Designing a nanobody against a MarR family regulator

How does a protein grip a greasy patch that is ringed with charge? This site on a bacterial MarR family transcriptional regulator offers leucines and an isoleucine on helices, with acidic and basic side chains close by. A binder must cover the hydrocarbon without stranding a polar group or pressing like charges together.

The target's sequence: MEIDKVSLLILSILQESNATRPGTGMTLREIANEVNLSADRTYALITVSRKVWAMRDMGYVTSKLKTNKADMFYISAKGKEIREVLLSEE

The starting binder, a 124-residue nanobody: QVQLQESGGGLVQTGGSLRLSCKASGRYIYNRSLAWSRQAPGKQREFVASIGSIGGRTYYSGSVKGRFTVSRDNAKETVYLQMNDLKPEDSAVYYCAAAKRSGVLTSLSEFDYWGRGTQVTVSS

The predicted pose of the binder on its target:
């Protein structure tokens, strides 16, 4: 399974922003804003969103709908594990 | 294959300024916390400054806070240390470091990869 550099950055954003539990998630727009502050170039919201959705499908990210708000995303235990593995590579 | 290469060291007068650069490459490098440390002759290596991977968050040792600024440019894969108001006690070999973690880190033990260093000498 392949995790690209922007997808790993998204996992790091969720971890460092404490988006690690159902009550502490981030919206797609918040995630994209943080990506664009930290990445090597600017990515469109839809591009970032598709990566978040793909990671949710793979079990690395979980979402919870807040009442009257956009979905909130947070990193799962599986997402934390793959992130640690990838960051440990030389 | 994390690789760290410092540059920009040299001789500078007291009160002067110097900007160090560190080319920091490797898979996922912009997901890693980066830092600067220094070691003067006969002393232990000491923490200088760190910068997290996210949002430009930084941390400085007390001895350099207000005089030194750490920054990173992920497009150029480079971390910088701007050193202003330099003092003789700032003379040291300065080392760039990278961590397996991505947060703002405050201890040398949290950094896993180290460069070869660049000499900074501050004269009276």
């Amino acid at each position: 399974m392949e995790i690209d550099k922007v997808s790993l950055l998204i996992l790091s954003i969720l971890q460092e922003s404490n988006a690690t539990r159902p009550g502490t998630g981030m919206t797609l727009r918040e995630i994209a804003n943080e990506v664009n502050l930290s990445a090597d170039r600017t990515y469109a919201l839809i591009t970032v969103s598709r990566k978040v959705w793909a990671m949710r499908d793979m079990g690395y990210v979980t979402s919870k709908l807040k009442t009257n708000k956009a979905d909130m995303f947070y990193i799962s235990a599986k997402g934390k594990e793959i992130r640690e593995v990838l960051l440990s590579e030389e | 294959q994390v690789q760290l290469q410092e540059s920009g060291g040299g001789l500078v007068q007291t009160g002067g300024s110097l900007r160090l650069s560190c080319k920091a490459s490797g898979r996922y490098i912009y997901n890693r916390s980066l830092a600067w440390s220094r070691q003067a002759p006969g002393k232990q290596r000491e923490f200088v400054a760190s910068i997290g991977s996210i949002g430009g968050r930084t941390y400085y040792s007390g001895s350099v806070k207000g005089r030194f600024t750490v920054s990173r440019d992920n497009a150029k894969e480079t971390v910088y240390l701007q050193m202003n108001d330099l003092k003789p006690e700032d003379s040291a070999v300065y080392y760039c470091a990278a961590a397996k973690r991505s947060g703002v880190l405050t201890s040398l033990s949290e950094f896993d990869y180290w460069g070869r260093g660049t000499q900074v000498t501050v004269s009276s």

Numbering is sequential along each chain, not an antibody scheme, and the CDRs are the binder's three recognition loops. All structures here, and the effect of every mutation, come from computation rather than measurement. Each design is made from and compared with the template, the best binder so far.

1. Suppose the template acquires asparagine 31 to leucine in CDR1 and serine 102 to threonine in CDR3. Which way does binding move? Prediction: probably nowhere. The binder's Asn31 lies against target Leu8 and Leu9 and hydrogen-bonds to Ser12 and the Leu9 backbone. Leucine gives up those bonds but reaches target Leu87, while threonine keeps serine's bonds to target Glu16 and Arg83. A few neighboring contacts fade, and the template stays.

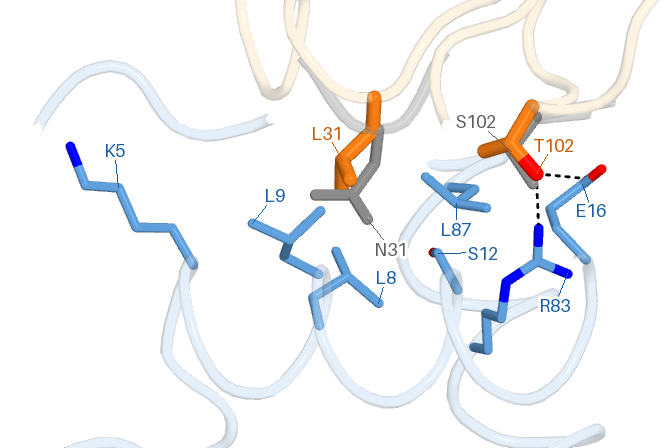
Asparagine 31 to leucine and serine 102 to threonine near target Leu9, Ser12, Glu16 and Arg83, with old side chains gray, new ones orange and target residues blue. Here and below, any dashes link polar atoms that lie close in one sampled model; a bond that most other predictions lack is treated as absent in the text.

2. What does asparagine 31 to leucine do by itself? Prediction: it impairs binding. The model finds no reliable pose, so there are no new contacts to read. Losing asparagine's hydrogen bonds is a plausible cost, though the contacts do not explain why leucine is tolerated alongside the binder's Thr102.

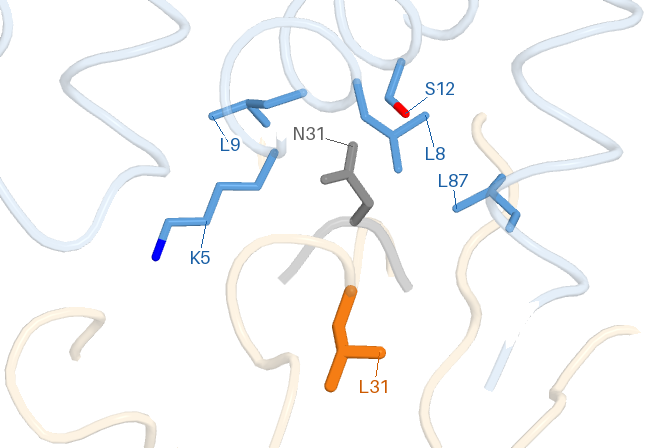
Asparagine 31 to leucine beside target Leu8, Leu9 and Ser12.

3. Would a design with tyrosine 30 to tryptophan in CDR1 and glycine 103 to tyrosine in CDR3 bind more weakly or more strongly? Prediction: more weakly, most likely. In the template, Tyr30 rests on target Lys5, Leu9 and Asp40, and the binder's Gly103 backbone bonds to target Glu16. Either larger side chain might crowd the interface, but the placement is uncertain and neither can be singled out.

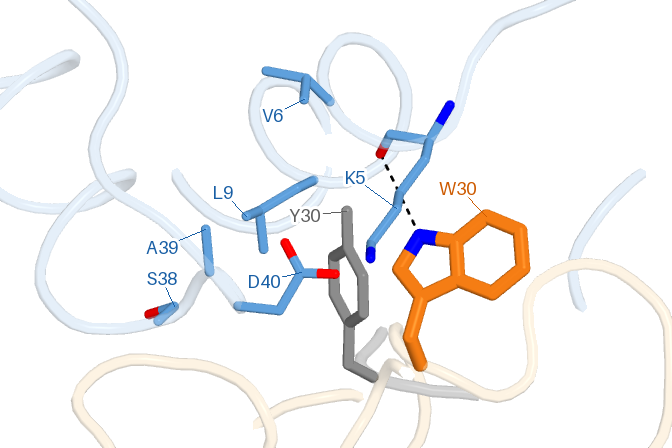
Tyrosine 30 to tryptophan beside target Lys5, Leu9 and Asp40.

4. If the template takes on tyrosine 28 to tryptophan in CDR1 and serine 102 to asparagine, where does binding go? Prediction: it probably stays flat. Tryptophan keeps tyrosine's packing on target Lys5, Leu8 and Leu86, and moves a hydrogen bond from the target's Ile3 backbone to that of Leu86. Asparagine only grazes target Ser12, Glu16 and Arg83, losing serine's bonds. A gain could be masking a loss, and neither mutation is kept.

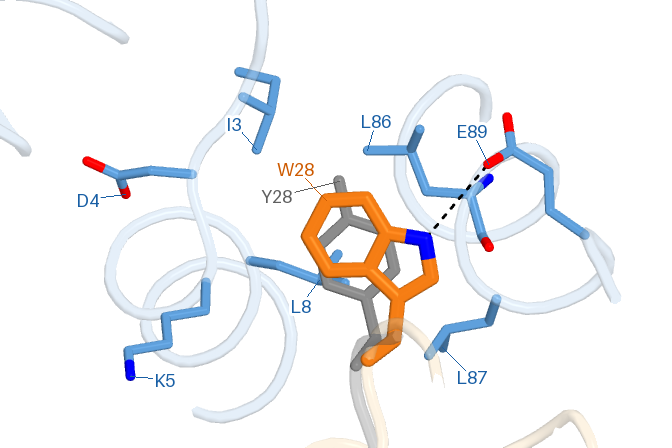
Tyrosine 28 to tryptophan among target Ile3, Lys5, Leu8 and Leu86.

5. How does tyrosine 30 to serine affect binding? Prediction: it leaves binding about unchanged. Serine makes no lasting contact where the ring touched target Lys5, Leu9 and Asp40. The tyrosine therefore seems to contribute little on balance: a contact need not be a useful one.

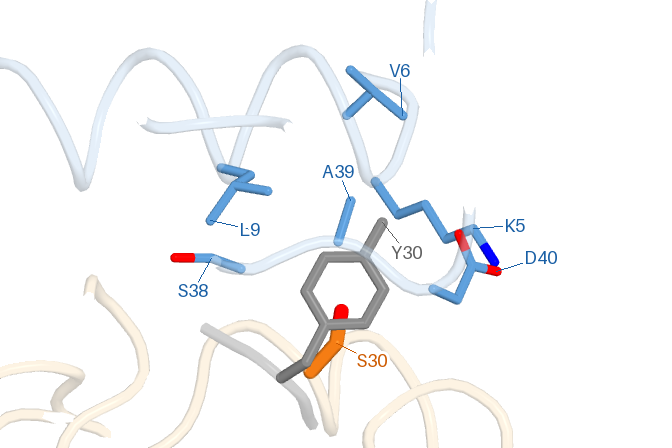
Tyrosine 30 to serine near target Lys5, Leu9 and Asp40.

6. Is a design with tyrosine 30 to arginine and, in CDR2, serine 53 to asparagine weaker or stronger than the template? Prediction: weaker, most likely. No dependable complex emerges. Arginine may bring positive charge too near target Lys5, or asparagine may disturb the backbone bond from the binder's Ser53 to target Ser38. This pair cannot tell us which.

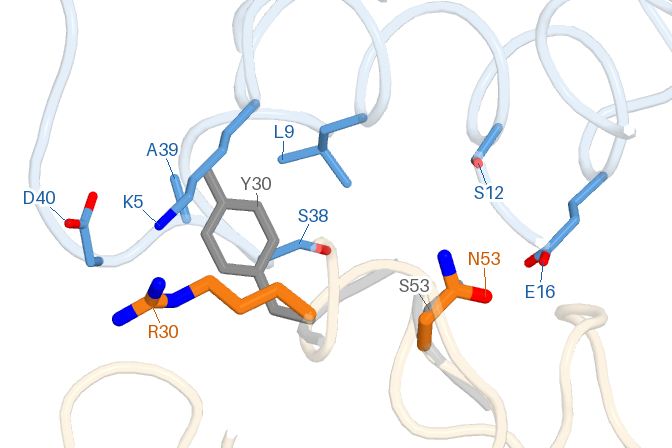
Tyrosine 30 to arginine and serine 53 to asparagine near target Lys5, Ser38 and Asp40.

7. Give the template arginine 27 to lysine in CDR1: which way does binding shift? Prediction: probably neither way. Both side chains form a salt bridge with target Glu89, so either positive group appears to serve. The template keeps its arginine.

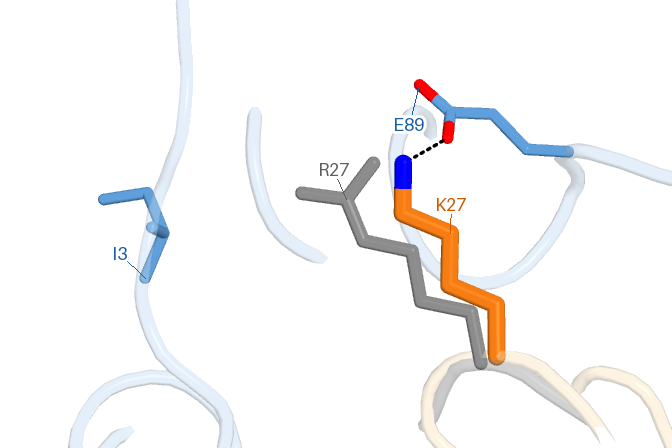
Arginine 27 to lysine near target Ile3 and Glu89.

8. What do asparagine 31 to leucine and its CDR1 neighbor, arginine 32 to valine, do together? Prediction: they impair binding. The binder's Arg32 lies against target Leu87 and bonds to the backbone of Leu87 and Glu89, which valine's side chain cannot do. But the pose is unresolved, and the leucine is unfavorable alone, so valine's share is unknown.

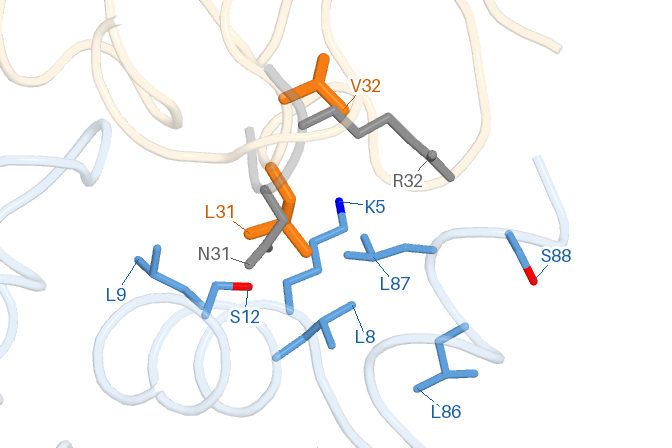
Asparagine 31 to leucine and arginine 32 to valine near target Leu8, Ser12 and Leu87.

9. Would asparagine 31 to arginine weaken binding or strengthen it? Prediction: weaken it, most likely. The model cannot settle on a pose. Arginine can donate hydrogen bonds, but it is long and charged, probably a poor match for asparagine's place against target Leu8 and Leu9.

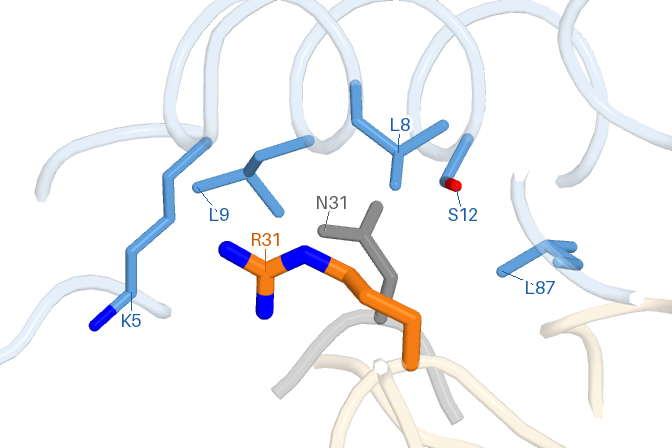
Asparagine 31 to arginine beside target Leu8, Leu9 and Ser12.

10. With asparagine 31 to tryptophan and serine 102 to glutamate, in which direction does binding move? Prediction: downward, most likely. Tryptophan may be too bulky for asparagine's spot by target Ser12, and glutamate puts an acid where serine bonded to the target's acidic Glu16. Without a trustworthy structure, both explanations remain guesses.

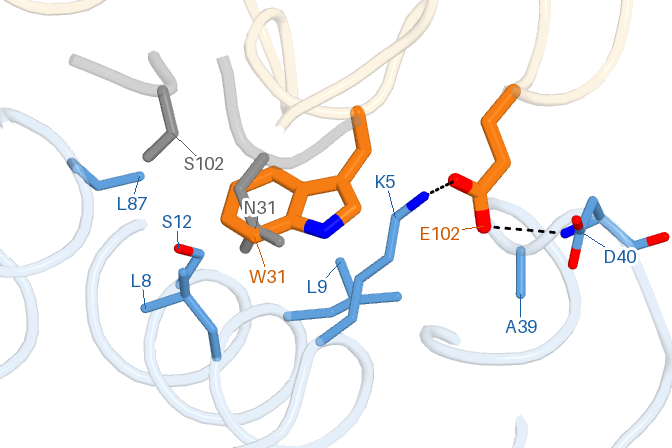
Asparagine 31 to tryptophan and serine 102 to glutamate, with target Leu8, Leu9, Ser12 and Leu87.

11. What is the effect of tyrosine 30 to aspartate with glycine 103 to alanine? Prediction: binding is about unchanged. Aspartate trades the ring's packing for a salt bridge to target Lys5, but sits near the like charge of Asp40. Alanine keeps the backbone bond to target Glu16 and adds packing there, while the binder's Ser102 and Arg32 each lose a bond. Gains and losses seem to cancel, and the template stands.

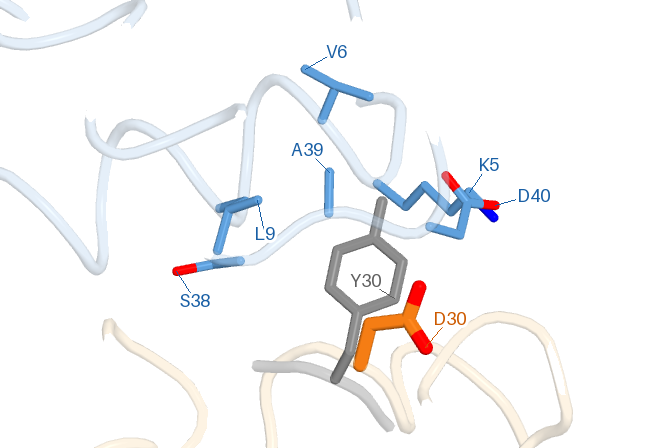
Tyrosine 30 to aspartate near target Lys5 and Asp40.

12. Does tyrosine 28 to tryptophan, with lysine 100 to arginine in CDR3, give a weaker or a stronger binder? Prediction: stronger, most likely. Tryptophan loses the bond to the target's Ile3 backbone but extends the packing to Asp4, and bonds to Glu89 and the Leu86 backbone. Where lysine touched only target Ser88, arginine also reaches Leu87 and forms a salt bridge with Glu90. Both may help to hold the target's acidic tail, though neither is tested alone. This design becomes the template.

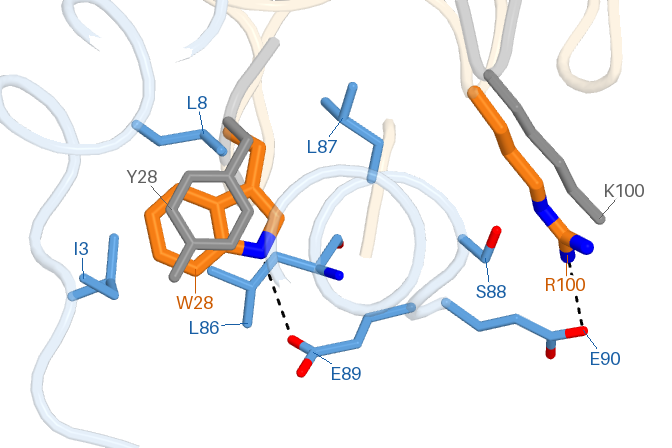
Tyrosine 28 to tryptophan and lysine 100 to arginine near target Leu86, Leu87, Glu89 and Glu90.

13. Suppose the new template gains glycine 56 to arginine and arginine 57 to histidine, both in CDR2. Where does binding go? Prediction: downward, most likely. The binder's Gly56 has no stable target contact and its Arg57 now only brushes target Glu16, so contacts explain little. The design has no convincing pose; perhaps the loop needs glycine's flexibility, or a positive charge near Glu16.

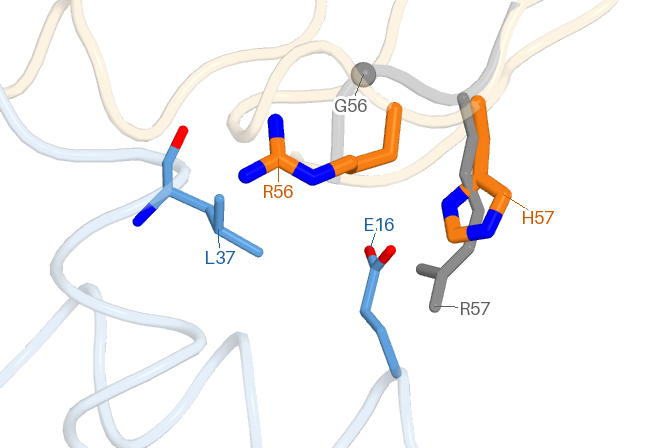
Glycine 56 to arginine and arginine 57 to histidine, laid onto the template's pose near target Glu16 and Leu37.

14. What does tyrosine 30 to arginine do on its own? Prediction: it impairs binding. The template's ring lies against target Lys5 and Asp40, and with arginine the placement becomes unreliable. Since serine and aspartate are tolerated earlier, losing the ring is an unlikely cause. Repulsion from Lys5, or arginine's length, fits better.

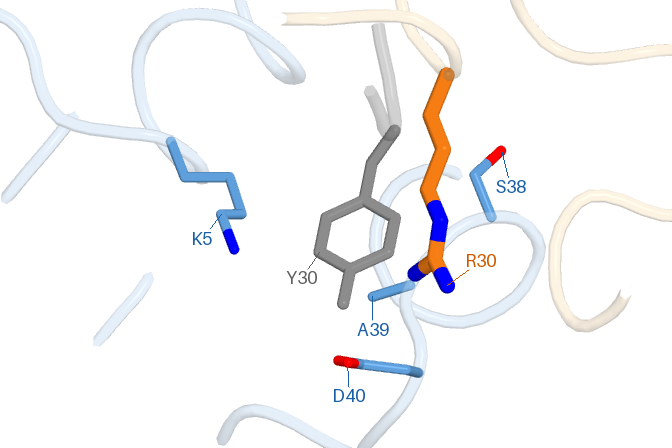
Tyrosine 30 to arginine near target Lys5 and Asp40.

15. Would serine 53 to isoleucine with glycine 55 to arginine, both in CDR2, bind more weakly or more strongly? Prediction: much more strongly. Serine hardly reaches target Ser38, whereas isoleucine bonds to it through the backbone and nestles against Ser12, Ile13 and Glu16. Arginine loses glycine's backbone bond to Ser38 and merely skims target Leu37. Other contacts shift too, and the binder's Arg27 loses its salt bridge. Isoleucine covering the helix is the likelier cause, but it is not isolated. Both mutations enter the template.

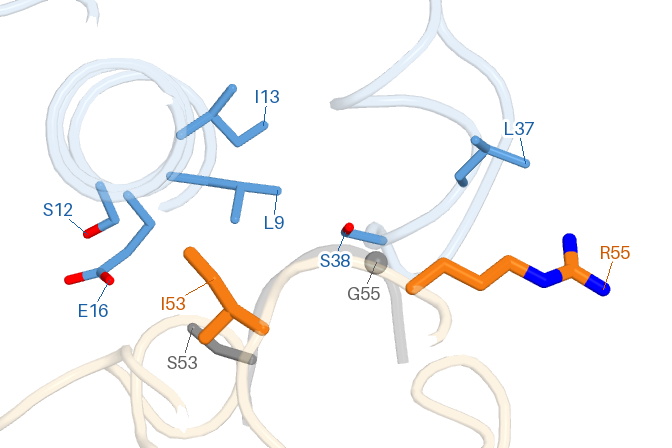
Serine 53 to isoleucine and glycine 55 to arginine near target Ile13, Glu16, Leu37 and Ser38.

16. If the template acquires serine 102 to threonine and leucine 105 to proline, both in CDR3, which way does binding move? Prediction: sharply downward. Threonine keeps the bond to target Arg83 but loses serine's packing on Glu16, and the binder's Ile53 slips off target Ile13 and the Glu16 side chain. Neither leucine nor proline holds the target steadily. Threonine is tolerated in design 1, so proline reshaping the loop is a reasonable, unproven suspect. Both are dropped.

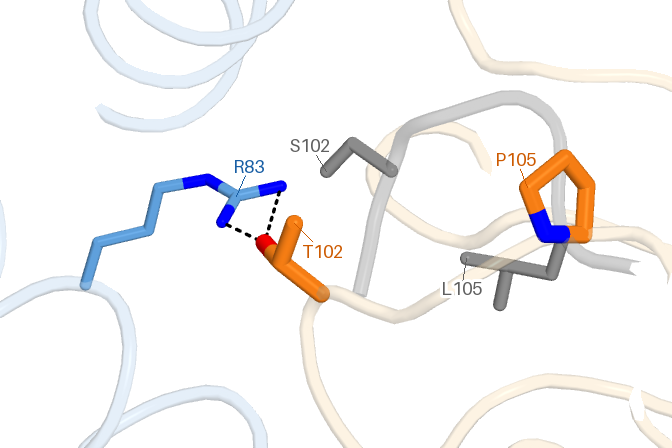
Serine 102 to threonine and leucine 105 to proline, with the old binder laid onto the new pose and target Arg83 drawn.

17. What does tyrosine 30 to isoleucine do to binding? Prediction: it enhances binding. Tyrosine lies against the target's charged Lys5 and Asp40, while isoleucine packs against Leu9 instead. Pairing a compact hydrocarbon with another hydrocarbon plausibly supplies what serine, aspartate and arginine cannot. The mutation is kept.

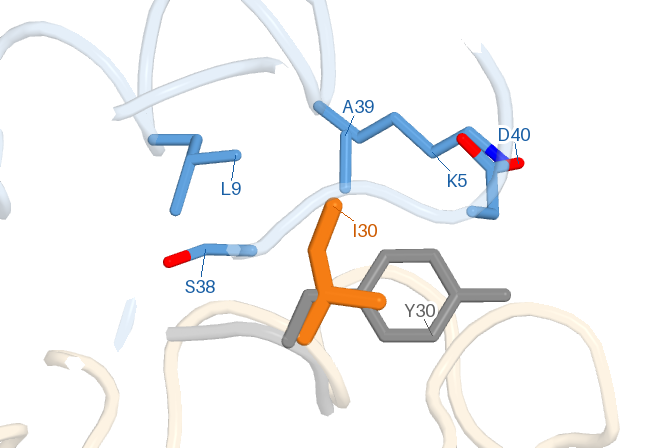
Tyrosine 30 to isoleucine near target Lys5, Leu9 and Asp40.

Design 17 is the best overall, with a confidently modelled interface and far better predicted binding than the start. It carries Trp28, Ile30, Ile53, Arg55 and Arg100.

Its sequence: QVQLQESGGGLVQTGGSLRLSCKASGRWIINRSLAWSRQAPGKQREFVASIGIIRGRTYYSGSVKGRFTVSRDNAKETVYLQMNDLKPEDSAVYYCAAARRSGVLTSLSEFDYWGRGTQVTVSS

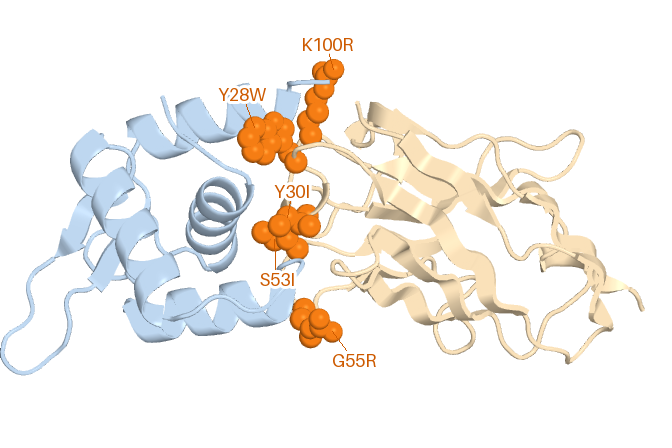
The whole final complex, with the target pale blue, the binder pale orange and side chains that differ from the start as orange spheres.

So what does this target want from a binder? The predictions favor compact hydrophobic side chains against its helix: isoleucine at binder position 30 on target Leu9, and isoleucines at 53 and 54 over target Ile13 and Glu16. Toward the target's tail, they favor a broad aromatic at binder position 28 across Leu8, Leu86 and Leu87, together with arginine at 100 against Leu87 and Ser88. That arginine's salt bridge is absent from the final model, and the binder's Arg55 has no steady contact, so neither is a demonstrated requirement.

Polar anchors complete the modelled interface. The binder's Asn31 bonds to target Ser12 and nearby backbone, its Arg32 to the tail's backbone, and its small Ser102 and Gly103 to target Arg83 and Glu16, respectively. The predictions argue against arginine at binder position 30 and against replacing Asn31. More tentatively, since these mutations come only in pairs, they discourage an acid at 102, a bulky ring at 103, proline at 105, and changing Gly56 and Arg57 together.